# Mutating a minibinder against the cysteine protease Prp

The binder covers a largely hydrophobic surface formed by two helices, a neighbouring loop and nearby strands. The target is the ribosomal processing cysteine protease Prp from the endosymbiont GvMRE of Glomus versiforme. All structures here are computed, as is every verdict on whether a mutation helps, harms or preserves binding; nothing is measured.

Target sequence: MIKVFYRLHENKKQFKYIKIQGHANSAPKGKDLVCAGISAIVNGVINFLQENYAEFCQISVLPAEIIINCSASNNKNLQLCLQMFFFQLKNVALSYPQYFQFFEKSGNLGNF

Starting binder sequence: GLSPEEFREARRLLLRIHQGMGLSPDVEAALERVADDPDVSDESVRRQIASLRELLRQATDPVDKVALPVMIALLTAYLNGENDSF

Co-folded model of the target and the binder:
Amino acid sequence: MIKVFYRLHENKKQFKYIKIQGHANSAPKGKDLVCAGISAIVNGVINFLQENYAEFCQISVLPAEIIINCSASNNKNLQLCLQMFFFQLKNVALSYPQYFQFFEKSGNLGNF
Amino acid sequence: GLSPEEFREARRLLLRIHQGMGLSPDVEAALERVADDPDVSDESVRRQIASLRELLRQATDPVDKVALPVMIALLTAYLNGENDSF
Repeated sequence: MIKVFYRLHENKKQFKYIKIQGHANSAPKGKDLVCAGISAIVNGVINFLQENYAEFCQISVLPAEIIINCSASNNKNLQLCLQMFFFQLKNVALSYPQYFQFFEKSGNLGNF
Repeated sequence: GLSPEEFREARRLLLRIHQGMGLSPDVEAALERVADDPDVSDESVRRQIASLRELLRQATDPVDKVALPVMIALLTAYLNGENDSF
């Protein structure tokens, strides 16, 4: 199961935080494809953000967990990249909904 | 690492996702050539990475700027024999 947690700024459009956690379980052939696609999306986007927007977000990379914290930034181009990233995850989930859960975290607390 | 068959399927998945987002014609054509190339030798994949990096350097469209790094990351993971998990 791949779990996507996210929190929006008060404008309900821009991201404060995105966390991606877990694995698609290694089972049938179609599941291996989902793991490969998600890994490419995550790693491609993380590398791009680290090269171009490292000053505007904090990125944590752990086994089976990625955290993008941009709560202190409203950079327009960073937010566009995050919106596109979220859309990529949603598009995979449309084809393979059994492997994904999306959770919006509400509230204005400083915690993740 | 990815098997050659998993690699072929993953390229097609990424192409489909980004086509739905609205790629520019030149980037779409380049990603299609990569996704459909039966030659998955290290030399071929390295040339594809170099070609996509040049397109990324020139890219101005937001969809292209997201799609190109993603395909490059898949190709790089295949060359390195890396796991398909983050």

The 86-residue binder meets the target through its first and fourth helices, adjoining loops and its C-terminal tail. Each trial mutates the best design so far, initially this one.

## Trial 1: H18L+L74F

With H18L+L74F in place, predicted binding falls. Binder His18, in the first helix, had hydrogen bonded to target Gln88, and binder Leu74, in the fourth, had rested on target Ala40. The variant has no reliable modelled pose. Leucine cannot keep that hydrogen bond and phenylalanine may crowd Ala40, so either could be responsible.

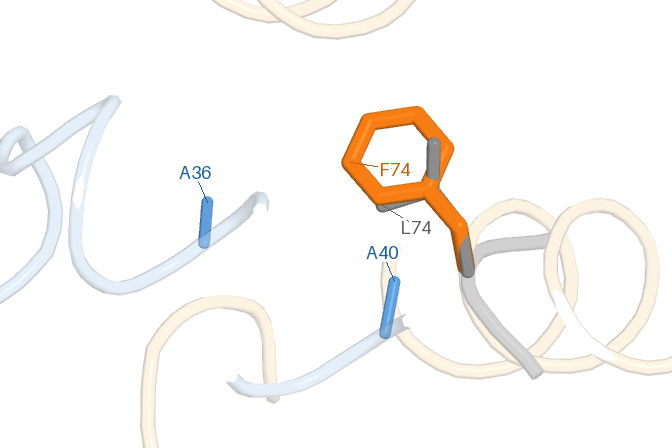
L74F near target Ala36 and Ala40, with the old side chain gray, the new one orange and target residues blue. The close-ups each come from a single predicted structure, whose polar contacts are dashed; the discussion ignores those that don't recur across predictions.

## Trial 2: A73R

When A73R is introduced, the complex is predicted to be weaker. Ala73, in the binder's fourth helix, had touched target Asn43. With the long, charged arginine in this design, the binder cannot be placed with confidence, leaving no contacts to explain the drop.

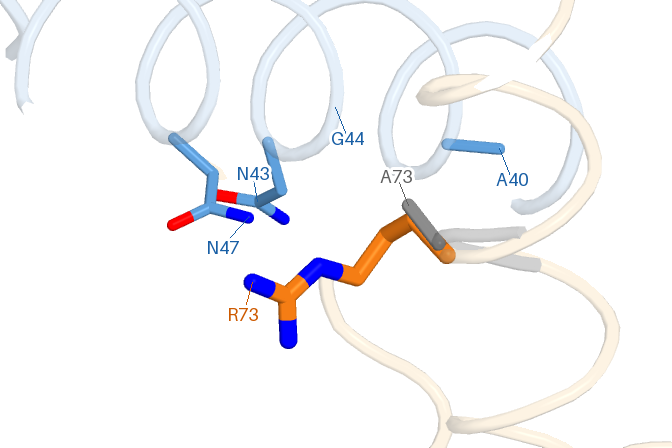
A73R beside target Ala40, Asn43, Gly44 and Asn47.

## Trial 3: P69A

With P69A, the binder likely ranks alongside the best design so far. Pro69, in its fourth helix, had lain against target Gly44 and Phe48, which alanine only grazes. Binder Lys65 now reaches Phe48, and binder Ile17 replaces Val66 against target Gln88. These shifts may offset each other, and the mutation is not kept.

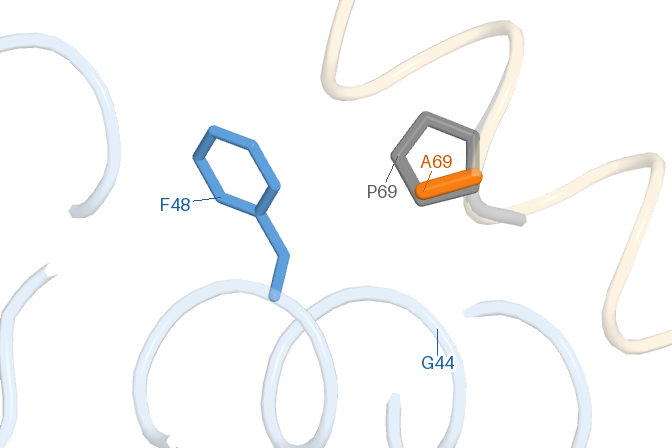
P69A facing target Gly44 and Phe48.

## Trial 4: F86L

Per the model, F86L probably lowers affinity. The binder's terminal Phe86 had nestled among target Ile20, Ser39, Val42, Ala64 and Ile66, with a backbone hydrogen bond to Ala64. No dependable pose emerges with leucine, which is hydrophobic but may be too small to fill this pocket.

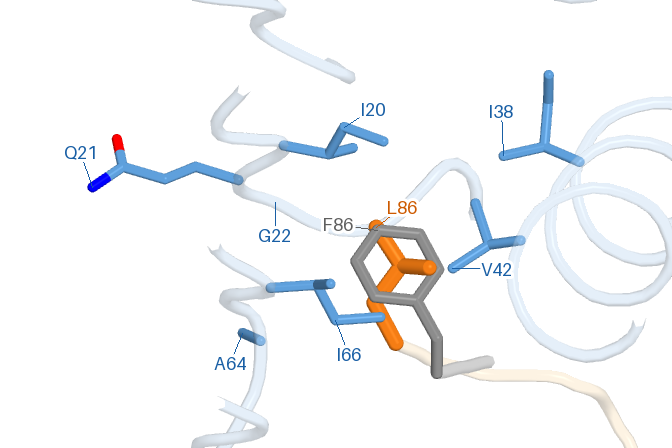
F86L among target Ile20, Ile38, Val42, Ala64 and Ile66.

## Trial 5: F86T

The binder with F86T should bind less avidly than the best design so far. Its position on the target is again uncertain. Threonine is shorter than leucine and partly polar, so the two trials together suggest that the pocket around target Ile20, Val42 and Ile66 favors a large nonpolar ring.

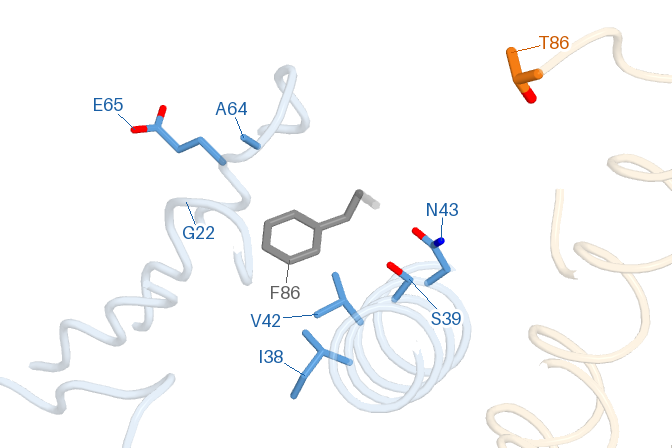
F86T laid onto the earlier design's pose, near target Ile38, Ser39, Val42 and Ala64.

## Trial 6: L14Y

With L14Y in place, computed binding drops. Leu14, in the binder's first helix, had fitted against target Gly37 and Ile41, and the variant yields no trustworthy arrangement. Glycine lets a partner approach the target helix closely, and a rigid tyrosine ring may prevent that approach.

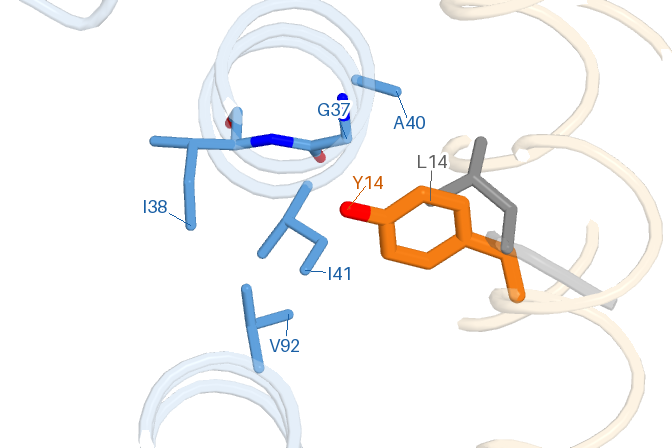
L14Y near target Gly37, Ala40, Ile41 and Val92.

## Trial 7: H18N+P69A

When H18N+P69A is introduced, the modelled complex is much tighter. Binder Asn18 keeps the hydrogen bond to target Gln88 without histidine's additional packing, and binder Ala69 touches target Phe48 but not Gly44. New contacts join binder Ile17, Pro62 and Lys65 to target Gln88, Asn77 and Phe48, respectively. Binder Val66 leaves Gln88, Ala73 leaves target Asn43, and Phe86 leaves target Ala64.

P69A alone was neutral, which points to H18N, either by itself or in cooperation with it. A compact amide may let the helices settle better while preserving the polar link. Both mutations are carried forward.

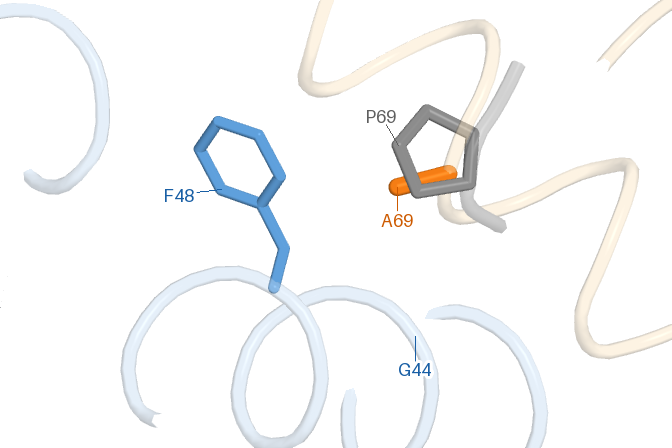
P69A, one of this trial's mutations, beside target Gly44 and Phe48.

## Trial 8: V70F

With V70F, the binder likely ranks far below the best design so far. Val70, in its fourth helix, had sat against target Ala40 and Ile41. The phenylalanine variant finds no convincing pose, plausibly because the ring needs more room than these closely apposed helices allow.

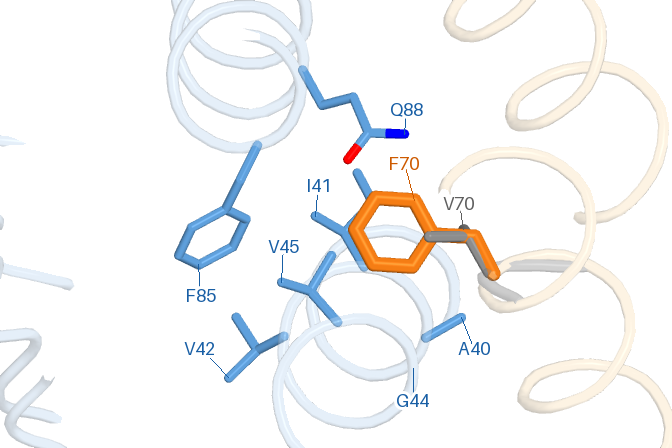
V70F laid onto the earlier design's pose, near target Ala40, Ile41, Gly44 and Val45.

## Trial 9: L13H+A73P

Per the model, L13H+A73P probably lowers affinity sharply. Binder Leu13, in the first helix, had touched target Leu33, and binder Ala73 had touched target Ala40. How the variant would dock is unclear. Histidine makes a greasy contact more polar, while proline may distort the fourth helix; their effects cannot be separated.

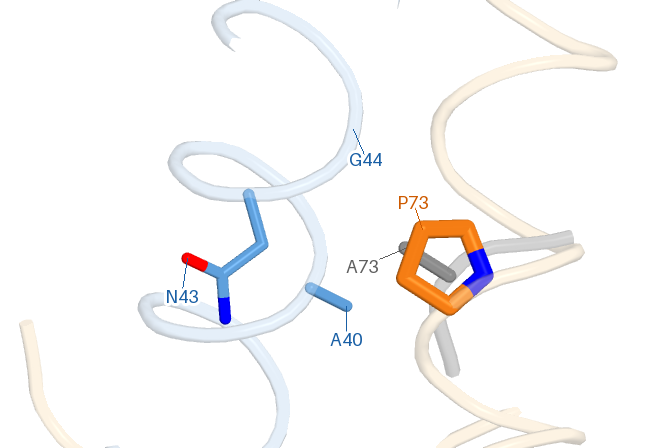
A73P beside target Ala40, Asn43 and Gly44.

## Trial 10: V66F

The binder with V66F should bind far less avidly than the best design so far. Val66, in its fourth helix, had lodged among target Phe48, Cys81 and Met84. No reliable pose remains. Phenylalanine matches this hydrophobic site in chemistry but probably exceeds it in size.

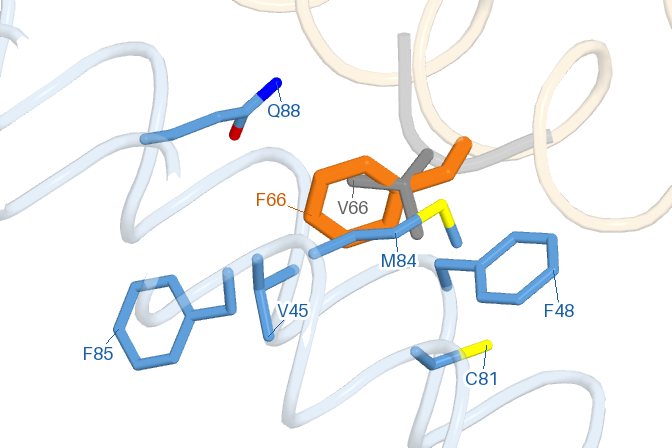
V66F among target Val45, Phe48, Cys81 and Met84.

## Trial 11: L2M

With L2M in place, predicted binding falls. Leu2, in the binder's N-terminal loop, had touched target Asp32 and Ala36; methionine keeps only Ala36. Binder Ala73 also loses target Ala40, while binder Asp84 loses target Cys35 and its backbone hydrogen bond to target Ser39. The more flexible side chain may brace this end of the interface less well.

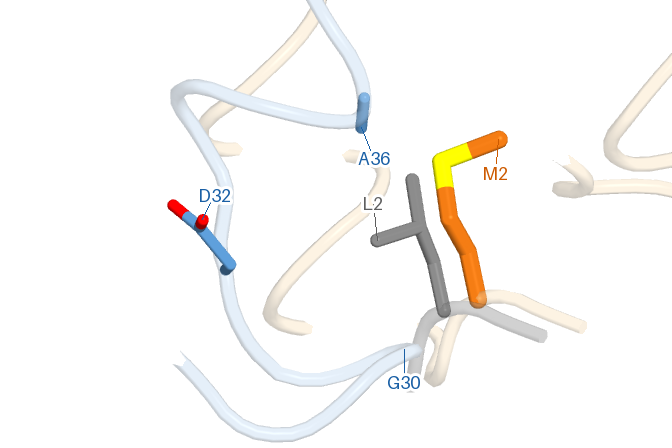
L2M near target Gly30, Asp32 and Ala36.

## Trial 12: E6D+A69T

When E6D+A69T is introduced, the complex is expected to be much weaker. Binder Asp6, in the first helix, remains near the like charge of target Asp32, as glutamate was. Binder Thr69 retains target Phe48 and adds Gly44, but binder Leu14 and Asp84 lose target Gly37 and Cys35, respectively. Branched threonine may nudge the helices apart, though neither mutation is isolated.

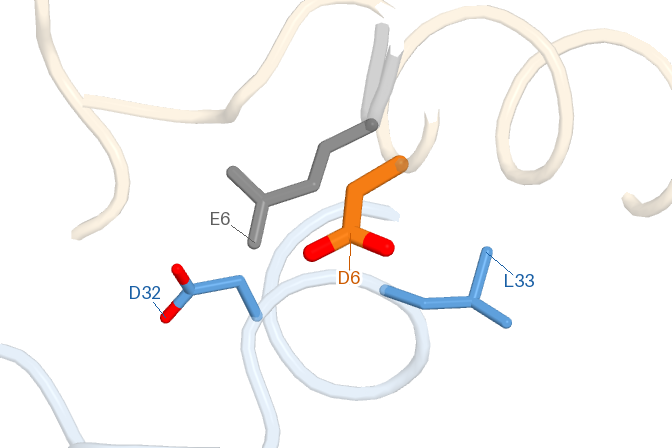
E6D beside target Asp32 and Leu33.

## Trial 13: V66W

With V66W, the binder likely ranks far below the best design so far. Valine's fit among target Phe48, Cys81 and Met84 gives way to an unresolved pose. Tryptophan is bulkier still than phenylalanine, supporting the inference that this site has little spare room.

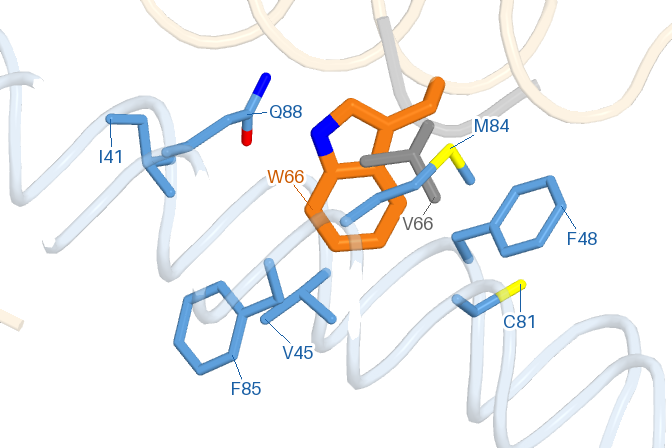
V66W among target Val45, Phe48, Cys81, Met84 and Phe85.

## Trial 14: P62H

Per the model, P62H probably reduces affinity. Pro62, at the start of the binder's fourth helix, had met target Asn77 and Leu80. Histidine keeps Asn77, gives up Leu80, reaches target Phe48 and Cys81, and touches and hydrogen bonds to target Tyr53. Binder Ala69, however, loses Phe48. The added contacts may not repay that disruption or the loss of proline's rigidity.

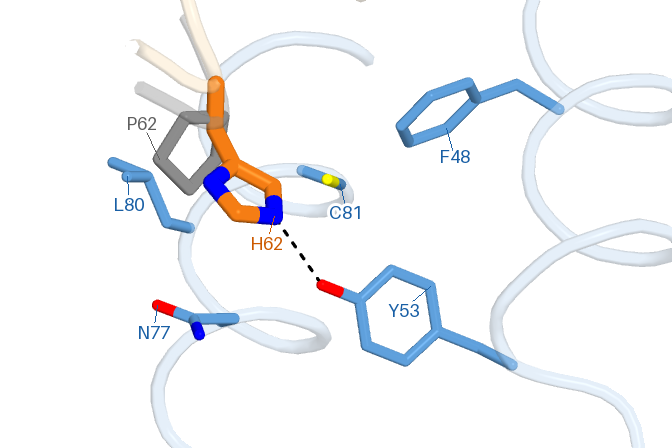
P62H near target Phe48, Tyr53, Asn77, Leu80 and Cys81.

## Trial 15: A69I

The binder with A69I should bind much less avidly than the best design so far. Its Ala69 had rested against target Phe48, and with isoleucine no credible pose appears. Since both proline and alanine are tolerated here, the space probably suits only compact side chains.

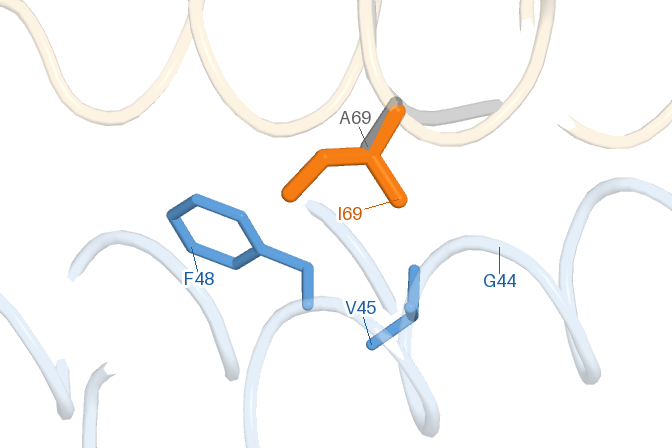
A69I laid onto the earlier design's pose, facing target Gly44, Val45 and Phe48.

## Trial 16: D84P

With D84P in place, computed binding rises. Asp84, in the binder's tail, had touched target Cys35 and formed a backbone hydrogen bond to target Ser39. Proline gives up that bond but lies against both Cys35 and Ala36. Binder Phe86 gains target Ile38, and binder Ile17 gains a backbone hydrogen bond to target Asn91. Proline may steady the tail while removing a negative charge from the vicinity of target Asp32. D84P is carried forward.

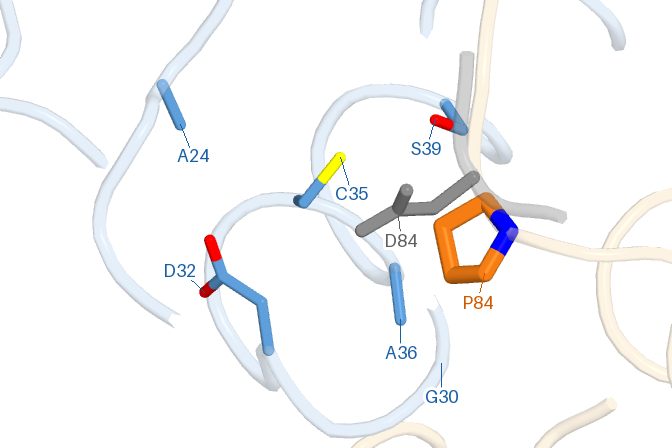
D84P near target Asp32, Cys35, Ala36 and Ser39.

## Trial 17: V66I+F86Y

When V66I+F86Y is introduced, the predicted complex is far weaker. Binder Ile66 keeps target Phe48, Cys81 and Met84 and adds Val45. Binder Tyr86 retains phenylalanine's neighbours, target Ile20, Ile38, Val42 and Ile66. The only loss is the backbone hydrogen bond between binder Ser85 and target Asn43, so the contacts hardly explain so large a drop. Crowding at position 66 or a buried hydroxyl at 86 could each contribute.

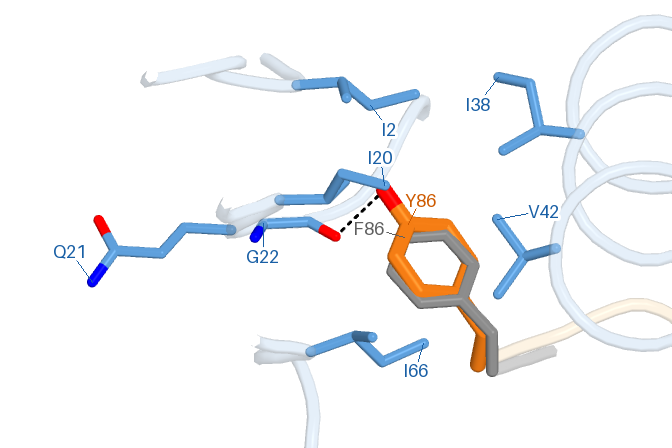
F86Y among target Ile2, Ile20, Ile38, Val42 and Ile66.

## Trial 18: G20T

With G20T, the binder likely ranks far below the best design so far. Gly20, in the loop after its first helix, had only brushed target Phe87. Threonine makes fuller contact, but binder Ile17 loses its backbone hydrogen bond to target Asn91. The turn may depend on a backbone shape that glycine adopts easily and threonine does not.

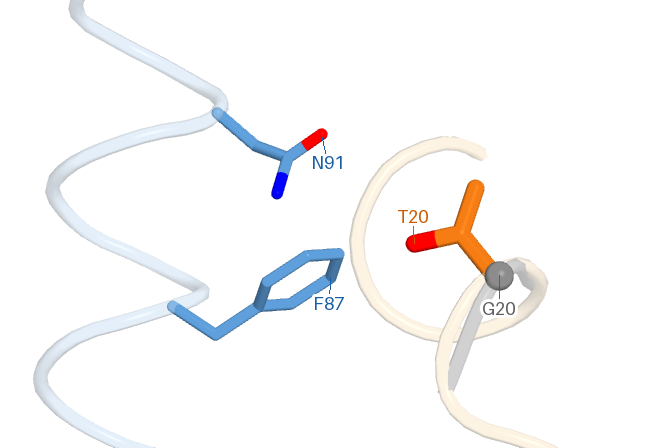
G20T beside target Phe87 and Asn91.

## Trial 19: A73R

Per the model, A73R probably boosts affinity greatly. Binder Ala73 had touched only target Ala40, whereas arginine extends along Ala40, Asn43 and Gly44. Binder Ile17 gains target Ile41, while binder Leu13 loses target Leu33. No salt bridge appears, so the benefit may come from the long side chain lying along the target helix.

The same mutation lowered predicted binding in trial 2. The binder has since acquired H18N, P69A and D84P, which may position it to accommodate arginine, though which of them matters is unknown. A73R is kept.

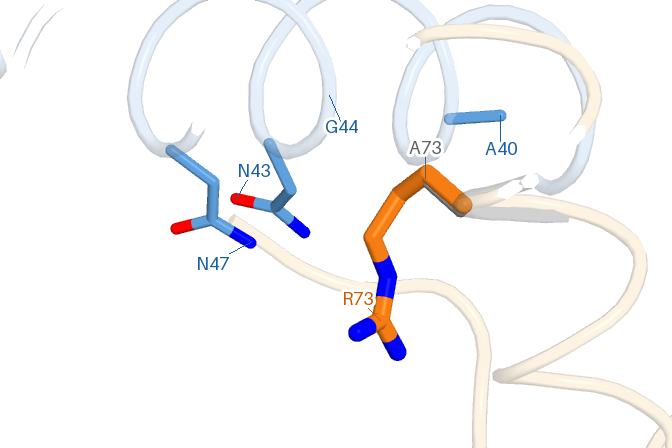
A73R alongside target Ala40, Asn43, Gly44 and Asn47.

## The resulting design

The best design overall carries H18N+P69A+A73R+D84P. It is predicted to bind far better than the starting binder, with a confidently modelled interface.

Final binder sequence: GLSPEEFREARRLLLRINQGMGLSPDVEAALERVADDPDVSDESVRRQIASLRELLRQATDPVDKVALAVMIRLLTAYLNGENPSF

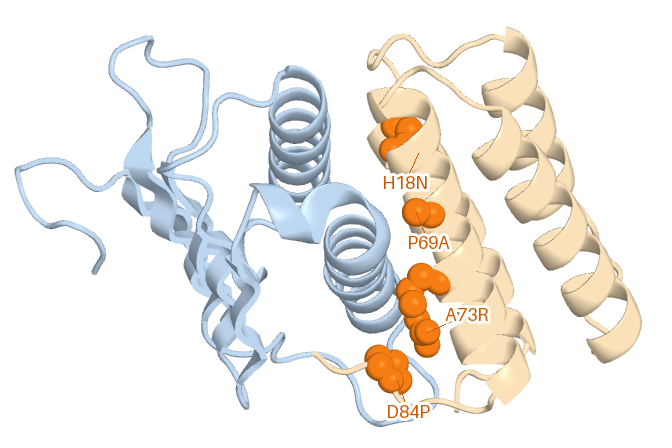
The whole final complex, with the target pale blue, the binder pale orange and side chains that differ from the start as orange spheres.

## What this target wants from a binder

The predictions favor a close hydrophobic fit along the target helix bearing Gly37, Ala40, Ile41, Gly44 and Phe48. Binder Leu14, Val66 and Val70 supply modest aliphatic side chains, with a compact alanine at 69. Aromatic rings at 14, 66 or 70, and isoleucine at 69, are best avoided.

On the other target helix, the modelled interface has binder Asn18 hydrogen bonding to Gln88 and the backbone of binder Ile17 to Asn91. The predictions prefer glycine to threonine at binder position 20 and proline to histidine at 62, even though the replacements add contacts.

At the binder's ends, they favor leucine at 2, proline at 84 against target Cys35 and Ala36, and phenylalanine rather than leucine or threonine at 86, in the pocket lined by target Ile20, Ile38, Val42 and Ile66. They also favor arginine at binder position 73, stretched over target Ala40, Asn43 and Gly44, but only in the design that already carries Asn18, Ala69 and Pro84.